Aromatic rings gain from being shielded from water, while charged side chains and exposed backbone need polar partners if they are buried. A binder for this site on a D-alanyl-D-alanine carboxypeptidase from Bacillales faced both demands at once, because tryptophan, phenylalanine and tyrosine lay close to glutamates and an accessible strand. The structures and binding effects described here, however reasonable, were computed rather than measured.

The target sequence: MPSLSPHSSSGRQAEQNQTSHTISSKEKTPASSSKARPVSWNKPSGGSYPVIGKNEPLWIDVAIKKQKVYIKSGSRTLYTMQASTGLDSSPDTTTPTGTYYIQAERGKWFYSPKYKEGAKYWVSWKNHGEFLFHSVPMNQNKQVLPADAANLGKKDSHGCIHLTVPDAKWVYEHIPYNTKVVIHA

The starting design, a 69-residue minibinder: MSIFEEFYLEHLKEYDKEFADDMLEFFKEVYNGKFSEEAFRKLRKKHGENIRDAYKLLKAFLKFIKKRQ

Predicted structure:
Amino acid sequence: MPSLSPHSSSGRQAEQNQTSHTISSKEKTPASSSKARPVSWNKPSGGSYPVIGKNEPLWIDVAIKKQKVYIKSGSRTLYTMQASTGLDSSPDTTTPTGTYYIQAERGKWFYSPKYKEGAKYWVSWKNHGEFLFHSVPMNQNKQVLPADAANLGKKDSHGCIHLTVPDAKWVYEHIPYNTKVVIHA
Amino acid sequence: MSIFEEFYLEHLKEYDKEFADDMLEFFKEVYNGKFSEEAFRKLRKKHGENIRDAYKLLKAFLKFIKKRQ
């Protein structure tokens, strides 16, 4: 069973969601507030995960305008994740664009008393723990914060990239050290 | 009050004691010109629960001492 099948990923990938998100087909819907269901923080956001081959030429494509994280192999999209990147309220909250590489630091849990937020399954991509992929934020008792859960799929962070809990776990378990990460508008 | 006690009160008191103490000891070495990337890496590994803030605290400390020079 080829979990790396581009057909499955292509058929359900964010491009279909992107097209729906552009709202061109929603002209007749009510001012179109998308009635799209909220992203479920406790589920894979793109369906069944791919099987990753040994030495797969993986890279991660983070599309800030789309609020998506694409797991890619060469030009193929293997999986599309819903994400929340940094708020544009100041330079200190934005997710930095550019090319980065997954760093050695990762873990199952962190908590910041300063921000009163923690998260599961963090993986560093800049400044050795400062900028992370991680789960939707949680309180010190590891309970998901309702506001951040509700905002998943929209900008919400102070620079890190929030994922559903299973998506963060998948990244933690399968994305190797030194994997290229391209972050763009 | 020493610069280290001042930094502790402004930046470290809200963290668990073991982490705060280890960070302060490391910052005393940094203050004396003894920055060790290996020591900092080990500190980050030991205190993985505080990973998000460890690097930020180093930057805050460097800024803190620069203001007082």

The binder's fourth helix supplied much of the starting interface. Its I51 rested against target F110, W122 and G129, its R52 and D53 made hydrogen bonds, and its K59 formed a salt bridge with target E130. In the loop just before that helix, E49 paired backbone to backbone with target Y111. Binder R44, on the third helix, reached target E105, while E14 and Y15 in an earlier loop lay against target P113.

The first candidate combined F7L, E49D, I51T and A60L, and predicted affinity fell sharply. Binder F7 and A60 had made no lasting contact, but E49 had leaned on target W109 and I51 had sat among aromatic rings. Shortening one and making the other more polar may have loosened that fit, although the variant could not be placed reliably on the target.

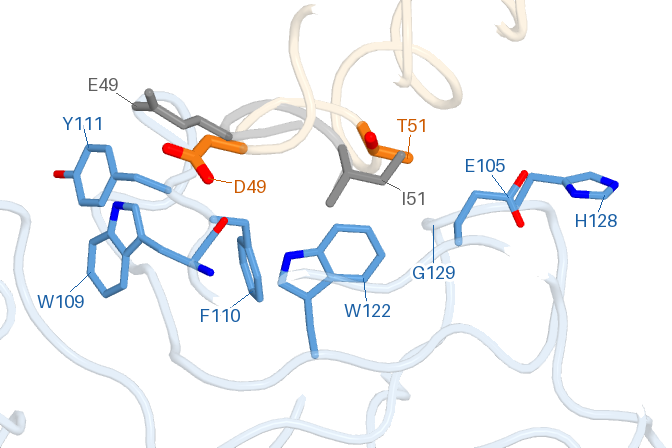
I51T and E49D laid onto the earlier pose near target W109, F110 and W122, with old side chains gray, new ones orange and target residues blue. Only one of the repeated predictions is pictured each time, with dashes for its possible hydrogen bonds; the text counts only contacts that most of the models share.

R44N, E49K, R52N and K56E together also gave a large predicted loss. Asparagine could not reproduce the salt bridge from binder R44 to target E105, and K56E put a negative charge where lysine had touched target E130. Poorer charge matching was a plausible cause, with no dependable bound structure to confirm it.

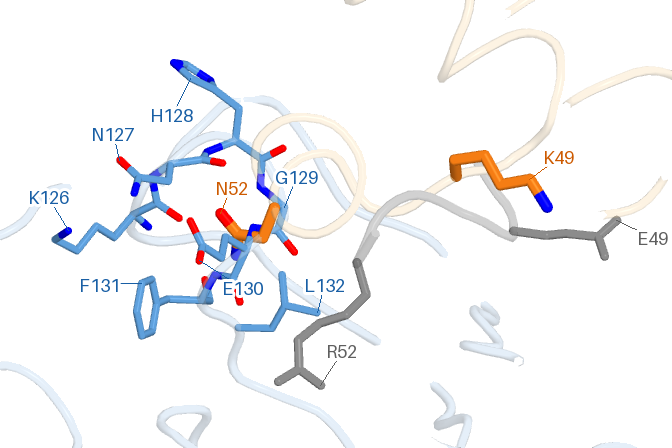
R52N and E49K overlaid on the earlier pose, with target residues K126 through L132.

The combination of E14D, E49I, Y55F and K59D was predicted to weaken binding greatly. Binder Y55, which had rested on target N127, lost its hydroxyl, and K59D reversed the charge that had paired with target E130. Repulsion between the two acids may have contributed, but the new contacts were uncertain.

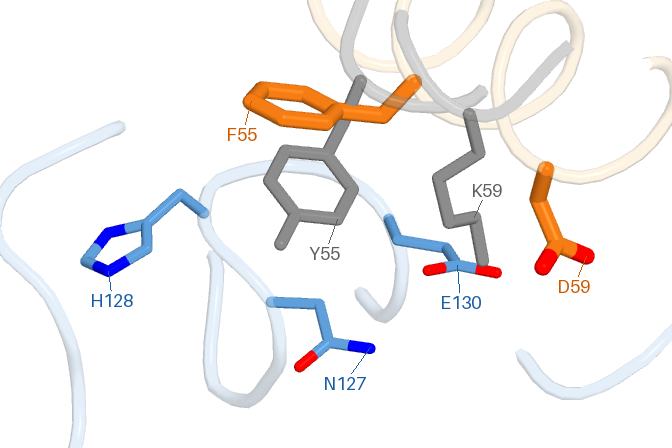
Y55F and K59D beside target N127, H128 and E130.

Two loop swaps, E14P and G48Q, produced a predicted gain. The contacts did little to explain it: binder P14 only grazed target P113, where glutamate had packed, and Q48, like the glycine before it, brushed target W109, F110 and W122, adding a faint touch on R106. Introducing proline and replacing glycine both restrict backbone motion, so the loops may have become steadier. This became the best design so far, and both swaps were carried forward.

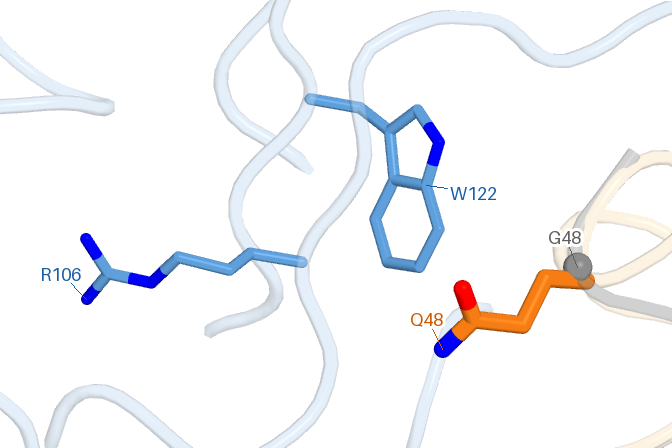
G48Q with target R106 and W122.

On that background, E49D with I51H sent predicted affinity steeply down. Binder E49 had been touching target W109 and F110, and I51 had been tucked against W122 and G129. No convincing complex emerged, but a shorter acid and a flat, polar histidine could both have suited this aromatic surface poorly.

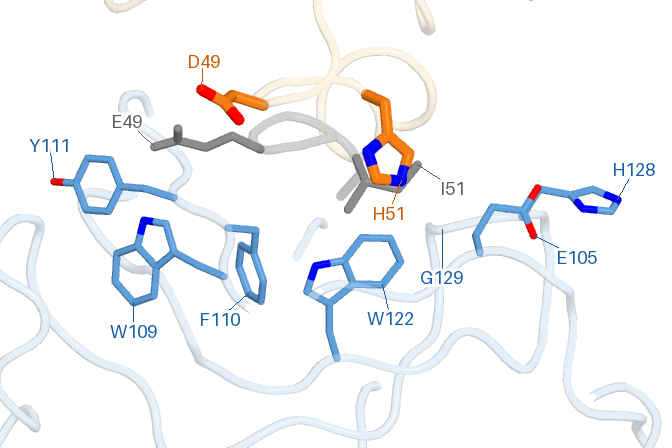
I51H and E49D near target W109, F110, W122 and G129.

Pairing R44H with E49D likewise brought a large predicted loss, and left the binder's position unresolved. Binder R44 had bridged to target E105 while lying against H128. Histidine is shorter and mostly neutral, so it probably could not keep that bridge, though its effect could not be separated from that of E49D.

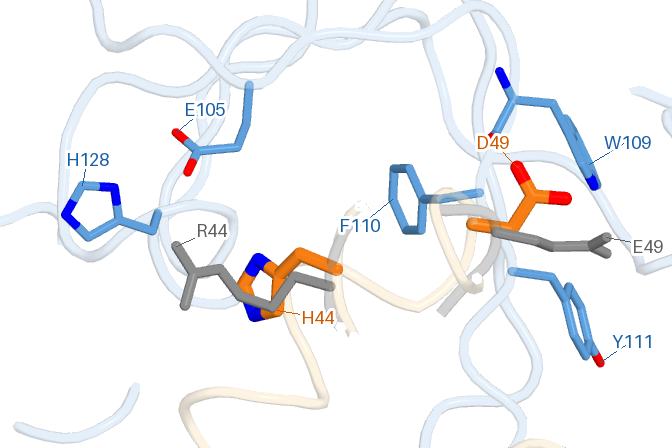
E49D and R44H superimposed on the earlier pose, near target E105, W109 and H128.

P14G and Y15W were predicted to weaken binding severely. Binder Y15 had lain against target P113, with P14 just within reach of it. Glycine may have loosened the loop while tryptophan demanded more room, but the modelled complex was too uncertain to tell.

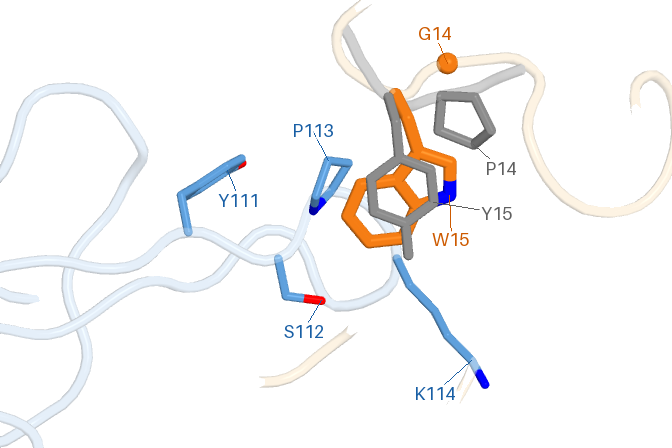
Y15W and P14G laid onto the earlier pose beside target Y111, S112, P113 and K114.

With R52S and Y55K, predicted affinity again fell far below that of the best design so far. Binder R52 had touched target F110 and C160 and hydrogen-bonded to the backbone of E130, while Y55 had covered N127. No reliable placement was found, perhaps because a long side chain and an aromatic ring left the same helix face together.

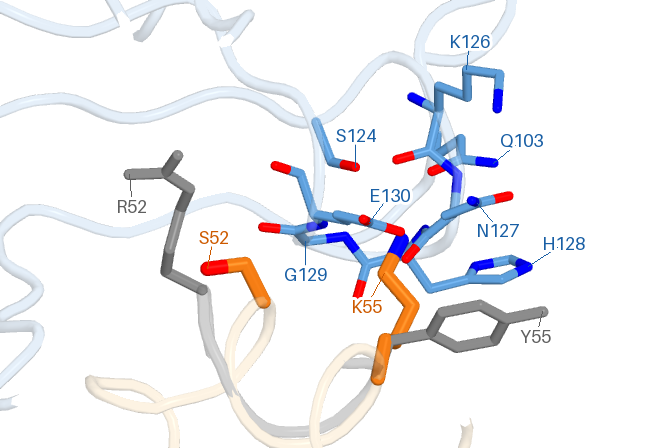
R52S and Y55K overlaid on the earlier pose near target N127, G129 and E130.

The next candidate, R44V with D53F, gave a predicted loss. Binder V44 gave up the salt bridge to target E105 and only skimmed H128, although binder R41 took over the bridge. F53 traded a hydrogen bond with target S112 for packing against K114 and Y115. Binder R52 gained a hydrogen bond to the backbone of target H158, but Y15 came off target P113, and E49 came off target W109 and F110. The new contacts apparently did not repay the old ones.

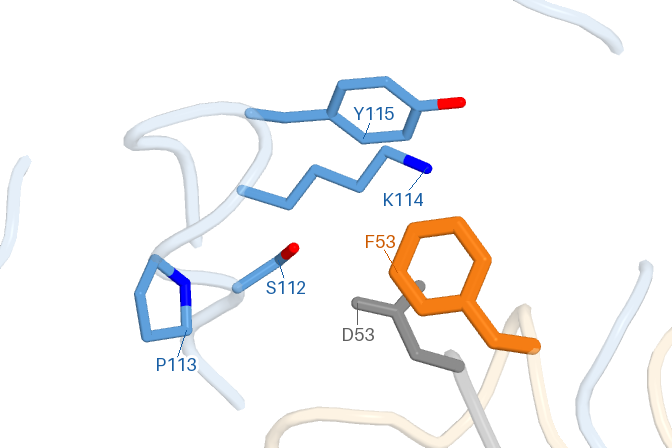
D53F among target S112, P113, K114 and Y115.

P14R, Q48M, E49D and D53E were together predicted to weaken binding substantially. The first two replaced residues that had touched the target only lightly. The others kept their charge but altered their reach, toward target W109 and F110 in one case and S112 in the other. Side-chain length may have mattered, though without a trustworthy structure no single swap could be blamed.

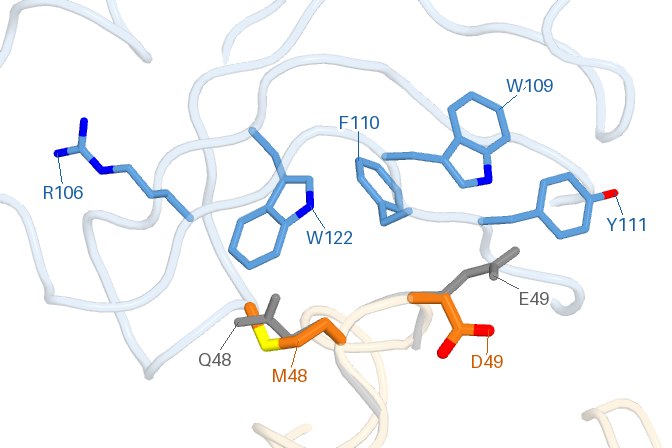
E49D and Q48M placed on the earlier pose, with target R106, W109, F110 and W122.

I51T with R52K caused a steep fall in predicted affinity, and no clear binding arrangement remained. Threonine brought a hydroxyl to the spot where binder I51 had met target W122 and G129, and lysine replaced the arginine that had bonded to the backbone of target E130. Losing nonpolar surface next to the tryptophan was one possible explanation.

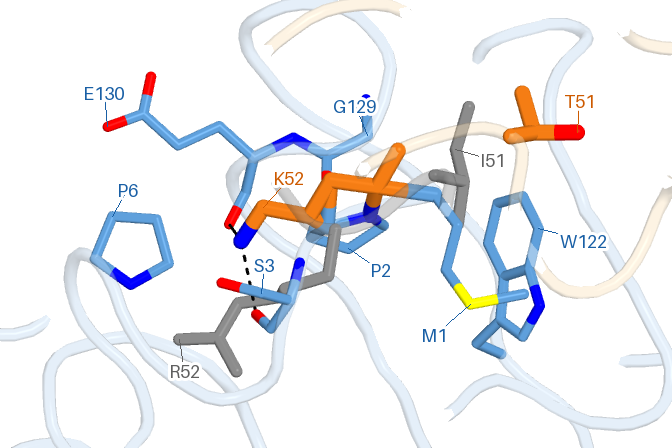
R52K and I51T near target M1, P2, W122, G129 and E130.

Another large predicted loss followed from R44F and D53E. Phenylalanine had no charge to offer target E105, and the extra carbon in glutamate may have misplaced the group that had hydrogen-bonded to target S112. That reading rested on the old contacts, since the new ones could not be established.

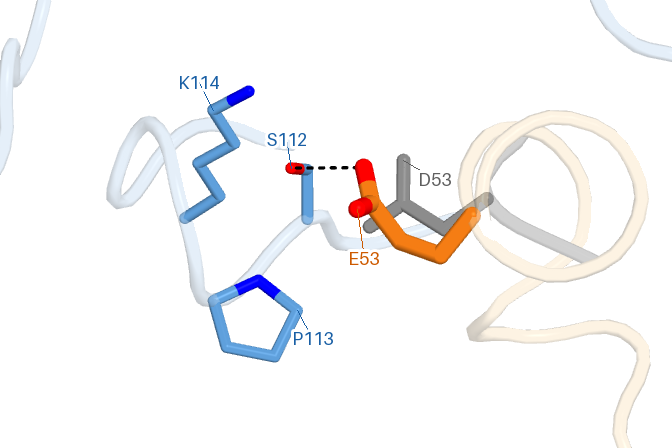
D53E beside target S112, P113 and K114.

A candidate carrying R44Q, E49W, I51Y and R52Y was predicted to weaken binding drastically. It removed the charge facing target E105 and put three large rings where the binder had met target W109, F110 and W122. Aromatic surfaces can welcome other rings, but these may have been too crowded, and the binder had no well-defined position.

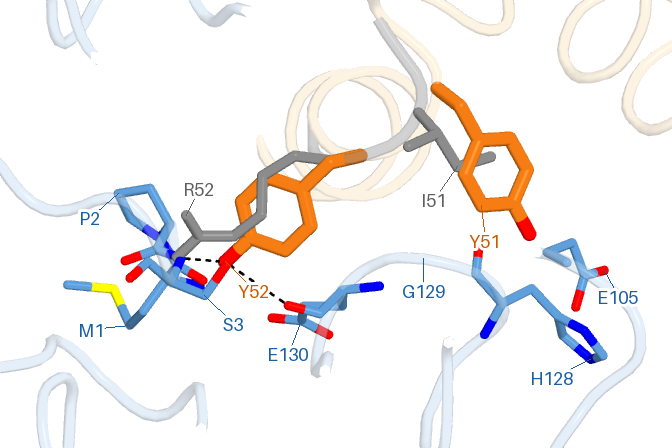
R52Y and I51Y with target M1, P2, H128, G129 and E130.

L43F and N50Y were predicted to strengthen binding greatly. Binder N50 had scarcely reached target Y111, whereas Y50 settled against P113, the sort of pairing that aromatic rings often form with proline. Binder P14 now packed there too, Y55 reached target E130, and K56 formed a salt bridge with it, although E49 lost contact with target F110. F43, like the leucine it replaced, made no consistent target contact, but could have helped within the binder. Both swaps were kept in the new best design so far.

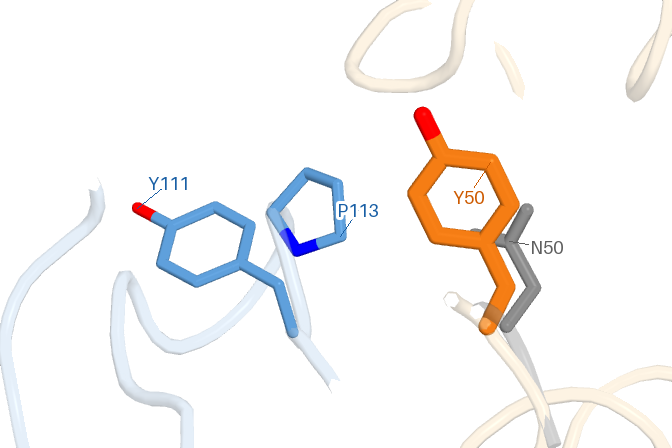
N50Y next to target Y111 and P113.

From there, Q48V and Y50I lowered predicted affinity sharply. Binder Q48 had by now been resting on target W122, and Y50 on P113. Valine and isoleucine are shorter and branch close to the backbone, so they may have fallen short of those partners or distorted the loop. The model offered no dependable view of either.

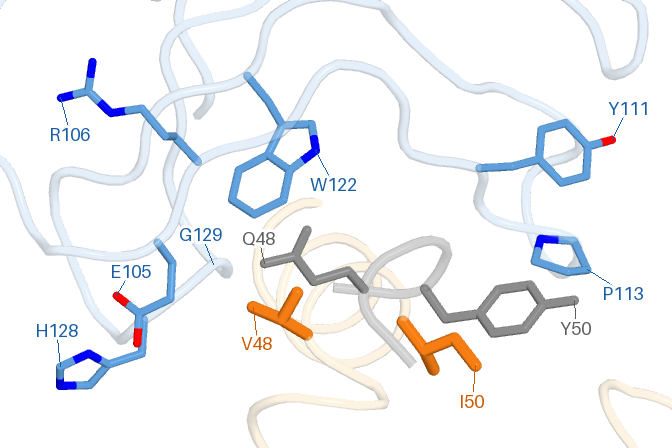
Q48V and Y50I superimposed on the earlier pose near target Y111, P113 and W122.

Y15W with Y55T gave a large predicted loss. Binder W15 kept the contact with target P113 and added K114, while T55 exchanged tyrosine's packing on target N127 and E130 for a hydrogen bond to the N127 backbone. Binder Q48 gained a hydrogen bond to the backbone of target R106, but K56 lost its salt bridge to E130. The losses around E130 may have outweighed the additions, though a cost from W15 was also possible.

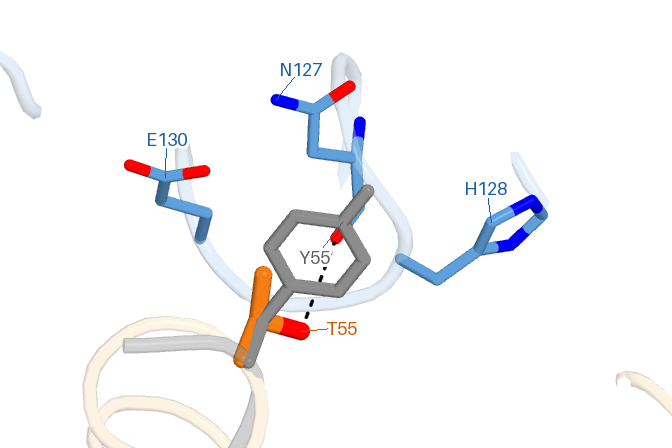
Y55T beside target N127, H128 and E130.

With R41A, E49L, R52A and A54I, predicted affinity rose. Binder L49 kept the backbone hydrogen bond and packing with target Y111, and touched F110 in place of W109. A52 stayed against target F110 and met P2, giving up arginine's contacts with L132 and C160 and its hydrogen bond to the E130 backbone. Binder P14 gained target K114, K56 lost its salt bridge, and positions 41 and 54 still had no regular contact. A more nonpolar covering for F110 may have helped, but no swap was tested alone. All four were kept.

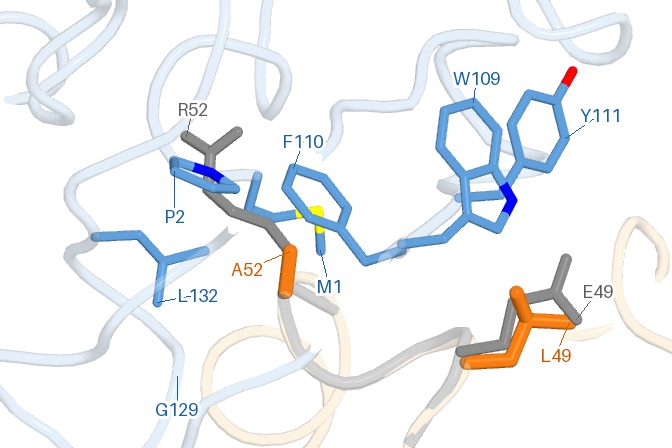
R52A and E49L among target P2, W109, F110, Y111 and L132.

That candidate was the best overall, a large predicted gain over the start with a confidently modelled interface. It carried E14P, R41A, L43F, G48Q, E49L, N50Y, R52A and A54I.

The final sequence: MSIFEEFYLEHLKPYDKEFADDMLEFFKEVYNGKFSEEAFAKFRKKHQLYIADIYKLLKAFLKFIKKRQ

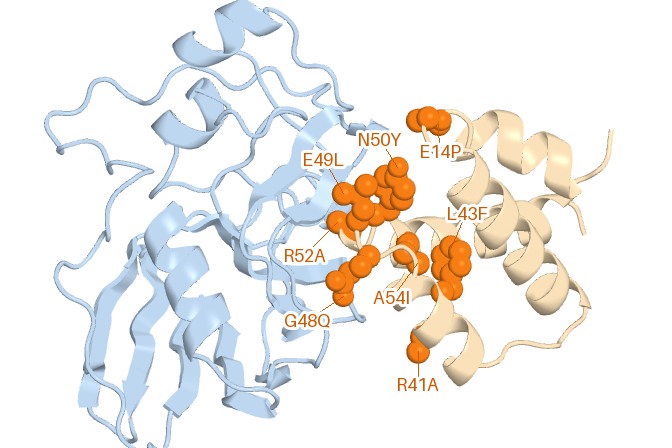
The whole final complex, with the target pale blue, the binder pale orange and the side chains changed from the start as orange spheres.

For this target, the predictions favored a nonpolar center built on a backbone hydrogen bond from binder position 49 to target Y111. Leucine at 49, isoleucine at 51 and alanine at 52 covered target F110, and I51 shared W122 with Q48. Arginine at 52 was dispensable in that setting. Beside this center, the favored designs surrounded target P113 with rings from binder P14, Y15 and Y50. They also kept specific partners for the target's polar groups: arginine at 44 for E105, aspartate at 53 for S112, tyrosine at 55 over N127 and E130, and lysines at 56 and 59 next to E130.

The predictions disfavored candidates with acids facing target E130, aspartate at binder position 49, polar or aromatic replacements for I51, tryptophan at 15, or any of the tested substitutes for R44, D53 and Y55. Because swaps always came in groups, those cautions apply most firmly to the combinations tried. What the models preferred overall was closely fitted nonpolar packing over the target's rings, with charges and hydrogen bonds matched around it.